# Shaping a minibinder for an AbiEii/AbiGii toxin family protein

The target is a bacterial nucleotidyl transferase of the AbiEii/AbiGii toxin family.

Target sequence: MTNKTKFDLIRSYHLPHGDYAITGSGPMGIRGLRTIGDIDIIVSQTLWTQLAETYGISESNSVQKIISPDKEIEFFCEESFPSDPEKPTVSEMIASADFIDELSFVTLEHVLYFKRKMARPKDLEDIALIETWLENDDQA

Starting minibinder, the first template: MKTPLEQLLDYLRENSSYPYSSSPFATYKYYEKNPDKVKKYIEENFPEEDQEEVEYELEDFFDHLPF

The two are predicted to dock like this:
Amino acid sequence: MTNKTKFDLIRSYHLPHGDYAITGSGPMGIRGLRTIGDIDIIVSQTLWTQLAETYGISESNSVQKIISPDKEIEFFCEESFPSDPEKPTVSEMIASADFIDELSFVTLEHVLYFKRKMARPKDLEDIALIETWLENDDQA
Amino acid sequence: MKTPLEQLLDYLRENSSYPYSSSPFATYKYYEKNPDKVKKYIEENFPEEDQEEVEYELEDFFDHLPF
């Protein structure tokens, strides 16, 4: 699937504004920084409860997630994240989310927090792209 | 009963010095900084035929975190 096709799929779910934000590579993808991989969405506790009743919860290796019926979207809540008092909460990331093209996205600053903490080889590449974007956007 | 991946993650958690030892940050950082120790643990605790699979599962776990 292309980035456009993936974003169109997410829109088809009509997720309630203020209760979700697209995370992972989605915030980079909507800005054209790279192709997105998995479709990862963080959700409020209210939306999590509704999705869990509808689709059920999957748990593997102590990570809870909800998988969409088409198997293209994975939903995560606060309990899906590690206990770390310094990280932004799911609520904070949703409240700060960027609204772009009818969708809510985790801010690039919050994406950077996690990528800098993990610093996997793929994260280092993404950090460079994001920092270049933010520098150019600041100058534009 | 623990899966092979759960057993490997428990090893990483127990040996991490990061303050939030249950965190994927802690387990990944131990793995990244101690590849020889992790390889030795895998060689000593898993049947030879399973060793490549459990390492692949660990890398796959780190690749599919929600961040």

The structures and binding effects described here may be plausible, but all are computed rather than measured.

## Around the target's Met118 and Arg120

The first variant pairs Y28F with L65A and is predicted to bind more weakly. In the template, binder Tyr28 rests against target Met118 and Arg120, while binder Leu65 grazes target Asp40 and Met118. The variant cannot be placed reliably, so the cost could come from the missing hydroxyl, the shortened aliphatic side chain or both.

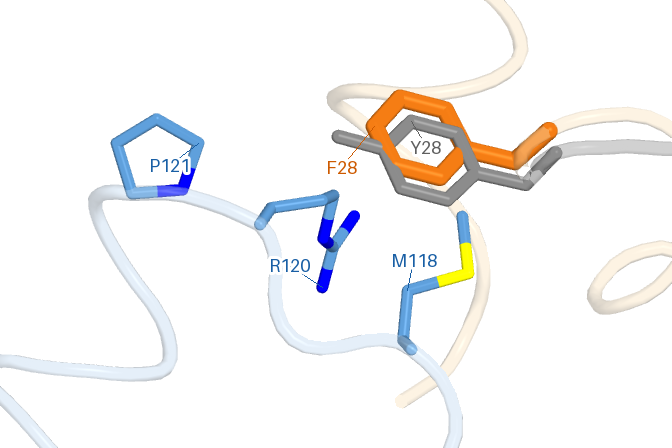
Y28F beside target Met118, Arg120 and Pro121, with the old side chain gray, the new one orange and target residues blue. Only one of the repeated predictions is pictured each time, with dashes for its possible hydrogen bonds; the description keeps to bonds found in a majority of the models.

S23N with P66T is expected to hurt. Binder Ser23 lies against target Pro82, and Pro66, in the binder's C-terminal tail, sits on target Phe76 and Phe81. Threonine would bring a hydroxyl to that aromatic patch and loosen the backbone, but with two swaps and no dependable pose, this explanation is tentative.

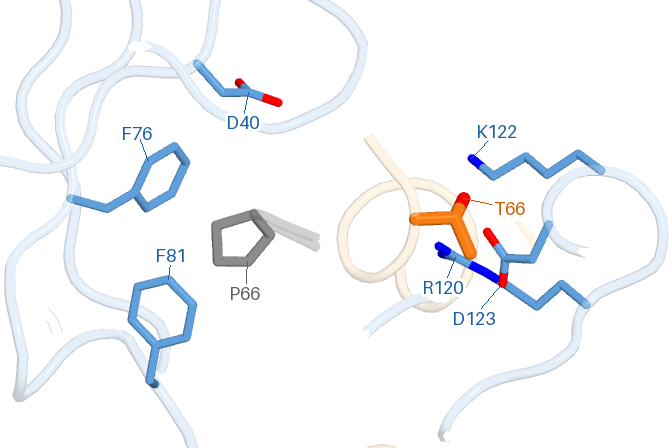
P66T overlaid on the template's pose, with target Asp40, Phe76, Phe81, Arg120, Lys122 and Asp123.

D63K alone makes the design less likely to bind, by the model. Asp63, in the binder's fourth helix, hydrogen-bonds through its backbone to target Lys122. The variant's placement is uncertain, but turning an acid into a base beside a target lysine probably replaces attraction with repulsion.

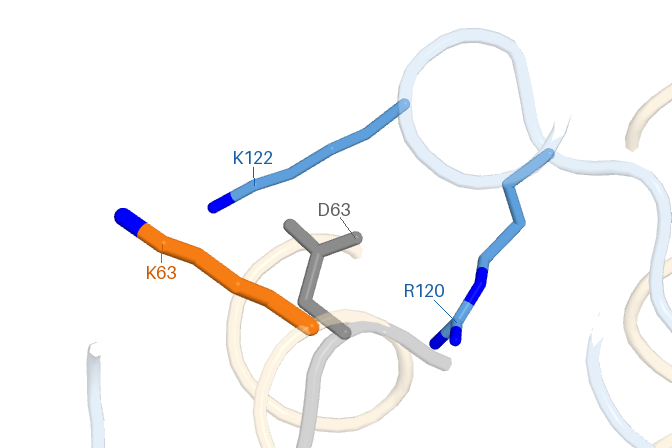
D63K near target Arg120 and Lys122.

With L9I and K29F, the modelled interface deteriorates sharply. Binder Leu9 leans on target Asn61, and binder Lys29 donates a hydrogen bond to the backbone of target Met118. A phenyl ring cannot make that bond, and β-branched isoleucine suits a helix less well than leucine. Either could matter, and no trustworthy complex emerges to separate them.

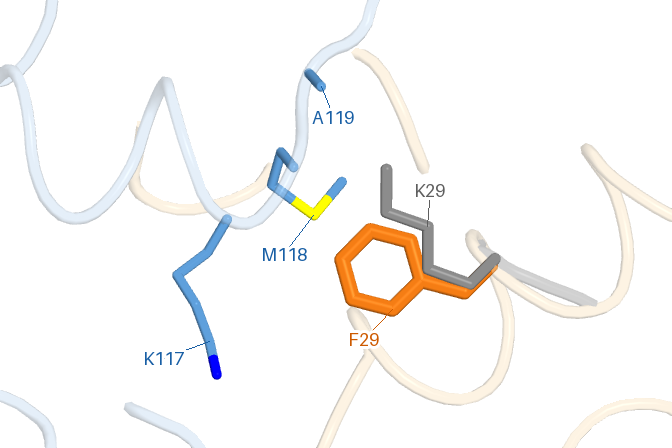
K29F overlaid on the template's pose, with target Lys117, Met118 and Ala119.

The variant carrying S21K and F62Y is predicted to bind more tightly and becomes the template. Binder position 21 has no steady target contact before or after, and binder Tyr62 keeps the backbone hydrogen bond that phenylalanine makes to target Arg120. The contacts do not explain the gain or show which swap supplies it.

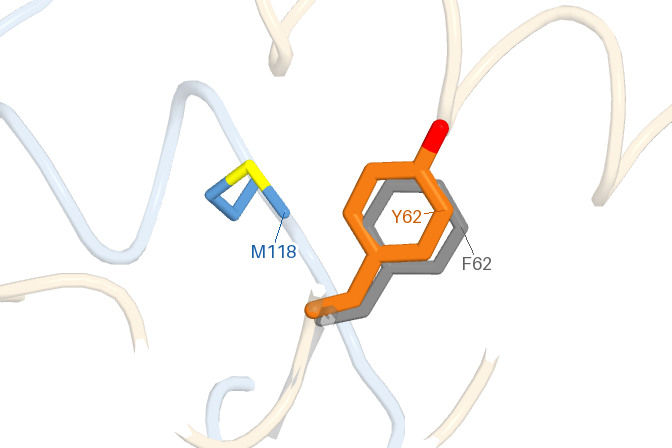
F62Y beside target Met118.

## The binder's loop at positions 21 to 23

On this template, S23L is expected to weaken binding. Binder Ser23 only brushes target Pro82, whereas leucine settles against target Asn61. Binder Lys29 gains a hydrogen bond to the backbone of target Lys117, but binder Phe25 leaves target Phe114 and binder Asp63 loses its backbone bond to target Lys122. Accommodating leucine seems to cost contacts elsewhere.

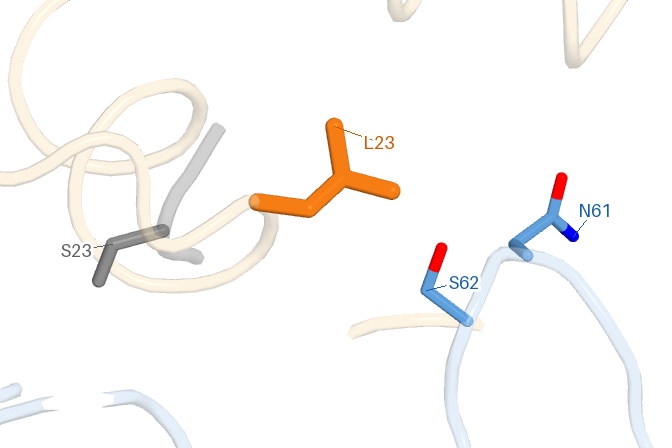
S23L with target Asn61 and Ser62, the old binder overlaid on the new pose.

When S22N and S23N are made together, the modelled interface improves, and both are carried forward. Binder Asn22 hydrogen-bonds to target Ser62, where serine had no steady partner, and binder Asn23 lightly touches target Pro82 and Ser83. Binder Lys21 gains a hydrogen bond to target Ser83, although binder Tyr18 loses its bond to target Lys117 and binder Tyr20 comes off target Pro85. The longer amides may help this loop span two target loops. Since S23N is acceptable here, suspicion in its earlier pairing shifts toward P66T.

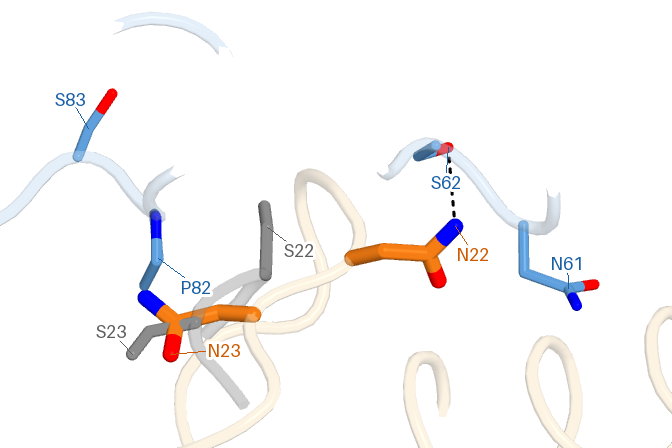
S22N and S23N among target Asn61, Ser62, Pro82 and Ser83.

N23V plus F61W leaves the design far less likely to bind, by the model. Binder Phe61 fits against target Asn61 and Val63, where an indole may be too bulky. Valine also removes the binder's amide near target Pro82 and Ser83. With no reliable pose, neither swap can be singled out.

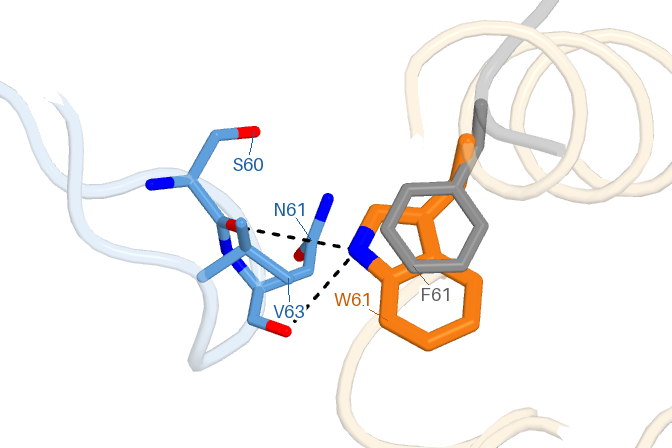
F61W beside target Ser60, Asn61 and Val63.

## The binder's C-terminal tail

Combining H64K with P66F is predicted to weaken binding greatly. In the template, binder His64 hydrogen-bonds to target Asp38, and binder Pro66 nestles against target Phe76 and Phe81. The variant finds no convincing placement. Lysine could in principle pair with the aspartate, and phenylalanine with the rings, so matching chemistry without matching shape appears insufficient.

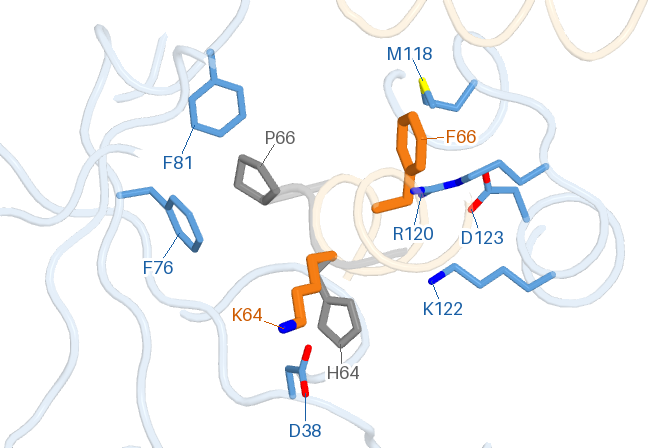
H64K and P66F overlaid on the template's pose, with target Asp38, Phe76, Phe81, Met118, Arg120, Lys122 and Asp123.

P66A by itself is expected to hurt badly. This isolates the binder's proline, and without it the complex is no longer well defined. Alanine offers less surface to target Phe76 and Phe81 and, like threonine and phenylalanine, lacks the ring that restrains the backbone. Proline probably provides both a compact fit and a preformed tail.

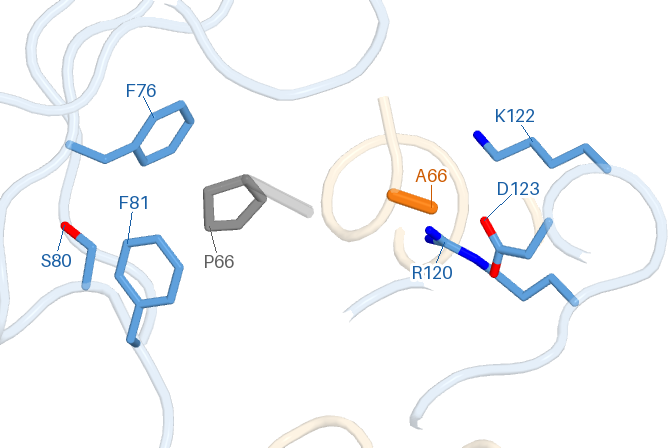
P66A overlaid on the template's pose, with target Phe76, Ser80, Phe81, Arg120, Lys122 and Asp123.

With N23D and L65F, the design is predicted to bind more weakly. The pose shifts, and binder Phe65 lies against target Pro82, Phe114, Met118 and Arg120, far more engaged than leucine. Binder Asp23 meets target Pro82 and forms a salt bridge with Lys117, but approaches the like charge of target Asp84. The binder's Tyr20 and Pro66 gain contacts, while its Lys21 and Asn22 lose their hydrogen bonds to target Ser83 and Ser62. Repulsion and the lost bonds may outweigh the added packing.

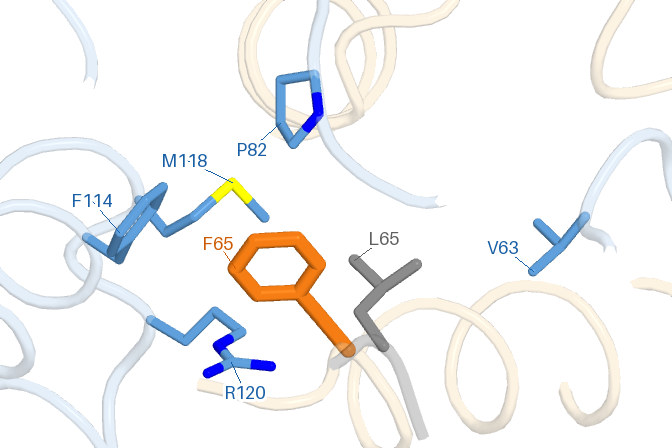
L65F among target Val63, Pro82, Phe114, Met118 and Arg120.

## The first helix and the target's Asn61

E6R leaves predicted binding about the same, and the template stays. Binder Glu6 skims target Asn61, and arginine skims both Asn61 and neighbouring Ser62. Indifference to a charge reversal suggests a peripheral position.

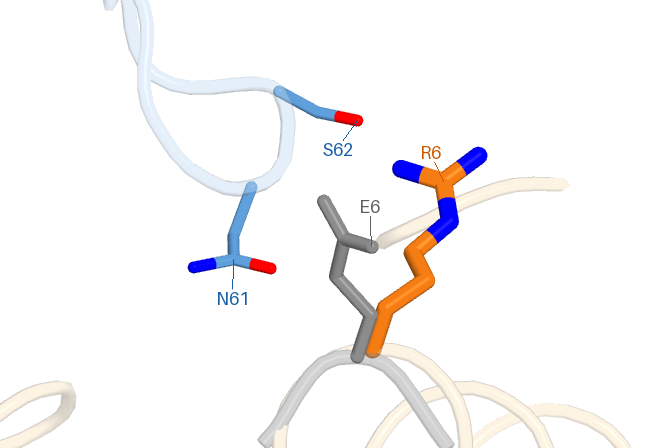
E6R near target Asn61 and Ser62.

Under L5Y and N22Q, the modelled interface deteriorates markedly. Binder Leu5 rests on target Asn61 and binder Asn22 bonds to target Ser62, but neither replacement holds a steady contact. Binder Lys21 also loses its bond to target Ser83, and binder Asp63 its salt bridge with target Lys122. Both new side chains may simply be too long for their sites.

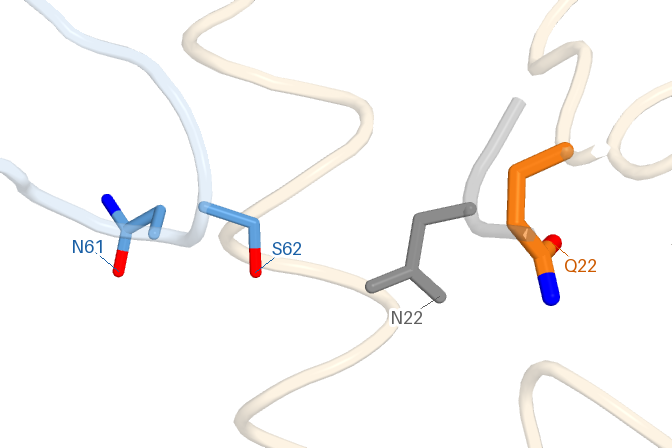
N22Q near target Asn61 and Ser62.

L9T together with Y20E is expected to help, and this variant becomes the template. Binder Thr9 keeps leucine's packing against target Asn61 and adds a hydrogen bond, a sensible match for an amide. Binder Asn22 switches its bond from target Ser62 to the backbone of Asn61. Binder position 20 has no steady contact either way, so threonine offers the more visible explanation, though its effect is not isolated.

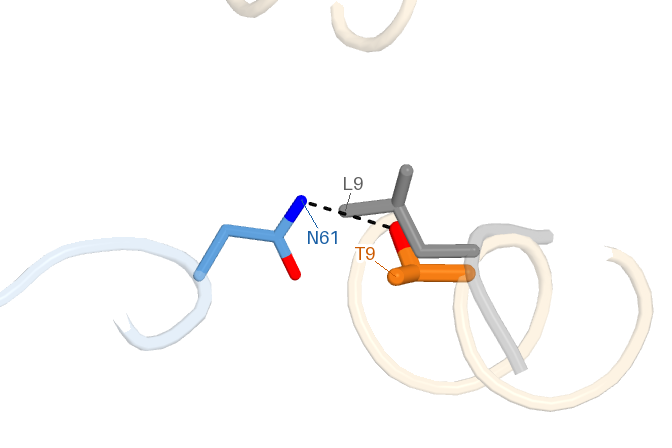
L9T beside target Asn61.

## Along the target's Phe81, Pro82 and Met118

Y62Q and P66I give a variant that is much less likely to bind, by the model. It has no dependable pose. Glutamine could in principle keep binder Tyr62's backbone bond to target Arg120, but isoleucine cannot reproduce the proline ring against target Phe76 and Phe81. Losing proline may be enough, given P66A.

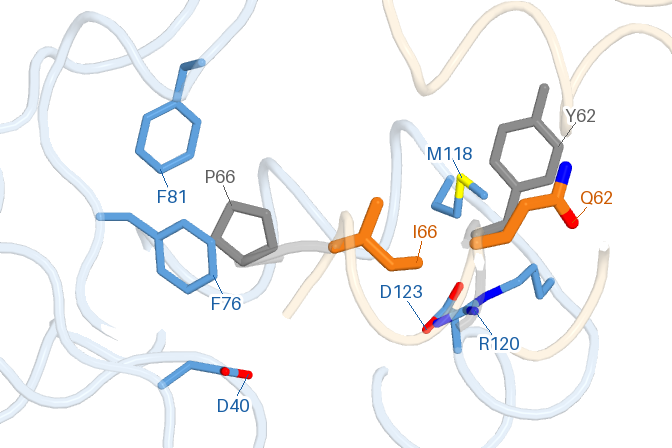
Y62Q and P66I with target Asp40, Phe76, Phe81, Met118, Arg120 and Asp123.

The single swap P24E is predicted to tighten binding and joins the template. At the start of the binder's second helix, glutamate lies against target Pro82 just as proline does. The contacts change in the preceding loop: binder Lys21 settles on target Ser83, and binder Asn22 trades its bond to target Asn61 for one to Ser62, adding a backbone-to-backbone bond with Ser83. Releasing proline's constraint may let the loop seat better.

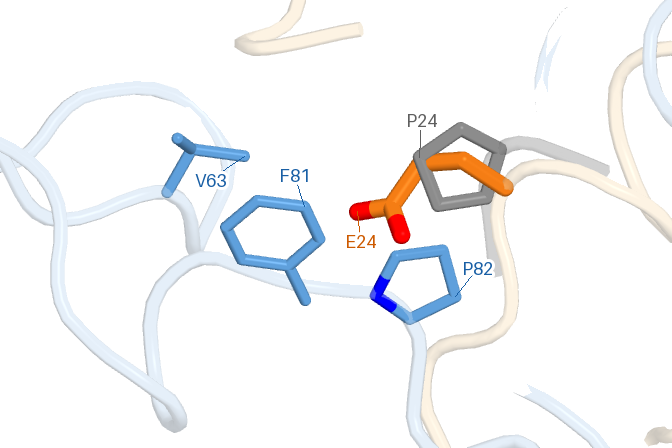
P24E near target Val63, Phe81 and Pro82.

E24M with F67L is expected to hurt severely. Binder Met24 still meets target Pro82. Binder Leu67 keeps phenylalanine's contacts with target Phe81, Phe114, Met118 and Arg120, but no longer reaches Pro82. The binder's Lys21 and Asn22 also lose their hold on target Ser83 and Ser62. Leucine may underfill the aromatic site, methionine may unsettle the loop, or both.

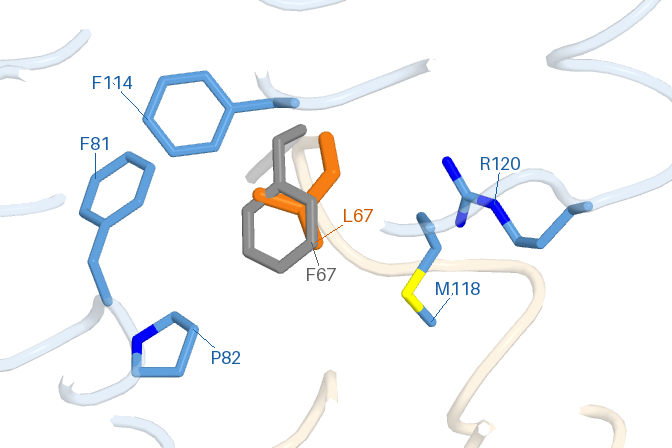
F67L among target Phe81, Pro82, Phe114, Met118 and Arg120.

The variant with E6H and Y62H is predicted to bind far more weakly. Locally little changes: binder His6 grazes target Asn61, and binder His62 retains the backbone bond to target Arg120. The binder's Asn23 and Lys29 gain contacts with target Pro82 and Met118, respectively, but its Lys21 and Asn22 lose their links to target Ser83 and Ser62. That loss may be the cost, though how the swaps cause it is unclear.

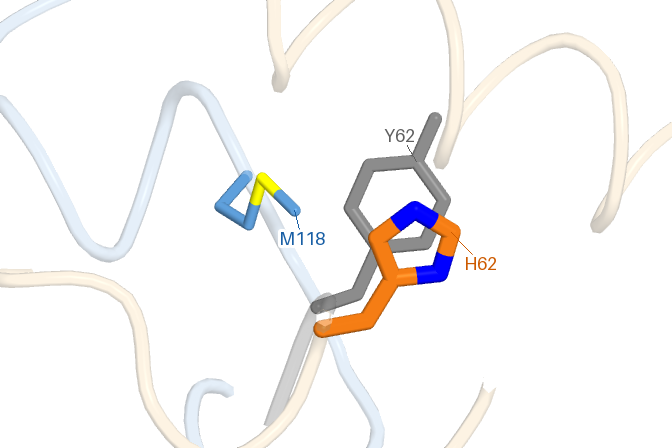
Y62H beside target Met118.

With Y62M and L65V, the modelled interface deteriorates greatly. In the template, binder Tyr62 bonds through its backbone to target Arg120, and binder Leu65 lightly touches target Asp40, Val63, Met118 and Arg120. The variant cannot be placed with confidence. These side chains may support the tail's shape more than their direct contacts suggest.

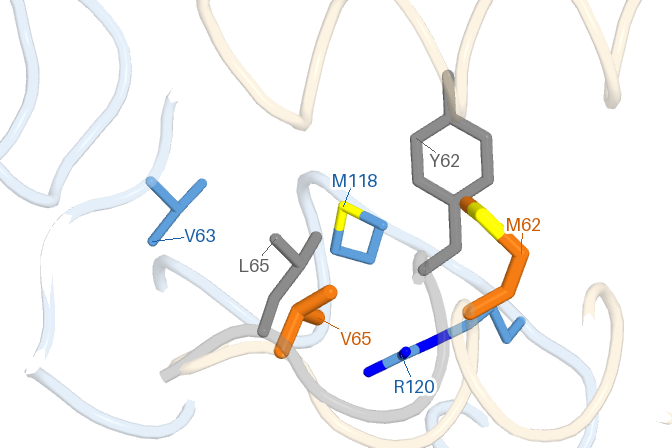
Y62M and L65V with target Val63, Met118 and Arg120.

## The whole interface

The best design is the template reached with P24E, carrying L9T, Y20E, S21K, S22N, S23N, P24E and F62Y. Its interface is modelled with confidence, and it is predicted to bind far more tightly than the start.

Final sequence: MKTPLEQLTDYLRENSSYPEKNNEFATYKYYEKNPDKVKKYIEENFPEEDQEEVEYELEDFYDHLPF

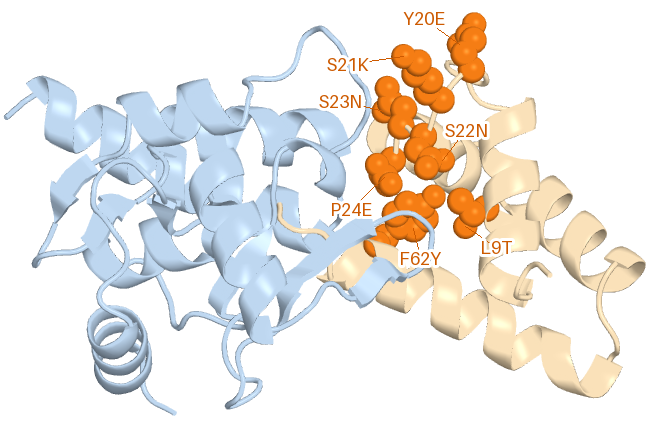
The final complex, with the target pale blue, the binder pale orange and side chains that differ from the start as orange spheres.

The predictions favor a binder that covers the target's nonpolar patch with rings. Binder Pro66, on target Phe76 and Phe81, has the clearest support. Binder Phe67 and Phe25 share target Pro82, Phe114 and Met118, binder Tyr28 covers target Met118 and Arg120, and binder Phe61 meets target Asn61 and Val63, although none of these aromatics is tested alone. Beside target Arg120 and Lys122, the favored binder residues are tyrosine at 62 and aspartate at 63.

Toward the target's Asn61, Ser62, Ser83 and Asp84, the predictions favor compact hydrogen-bonding side chains: threonine at binder position 9, with Leu5 packing alongside, and asparagine at 22 and 23. Binder Lys21 rests on target Ser83, and glutamate is preferred to proline at binder position 24.

They argue against replacing the binder's Pro66, or putting lysine at 63 or leucine at 23. Paired swaps also suggest caution about changing the binder's Leu65, enlarging its Phe61 or shrinking its Phe67. Extra hydrophobic contact is not expected to pay when it displaces the binder's hydrogen bonds to the target's loops.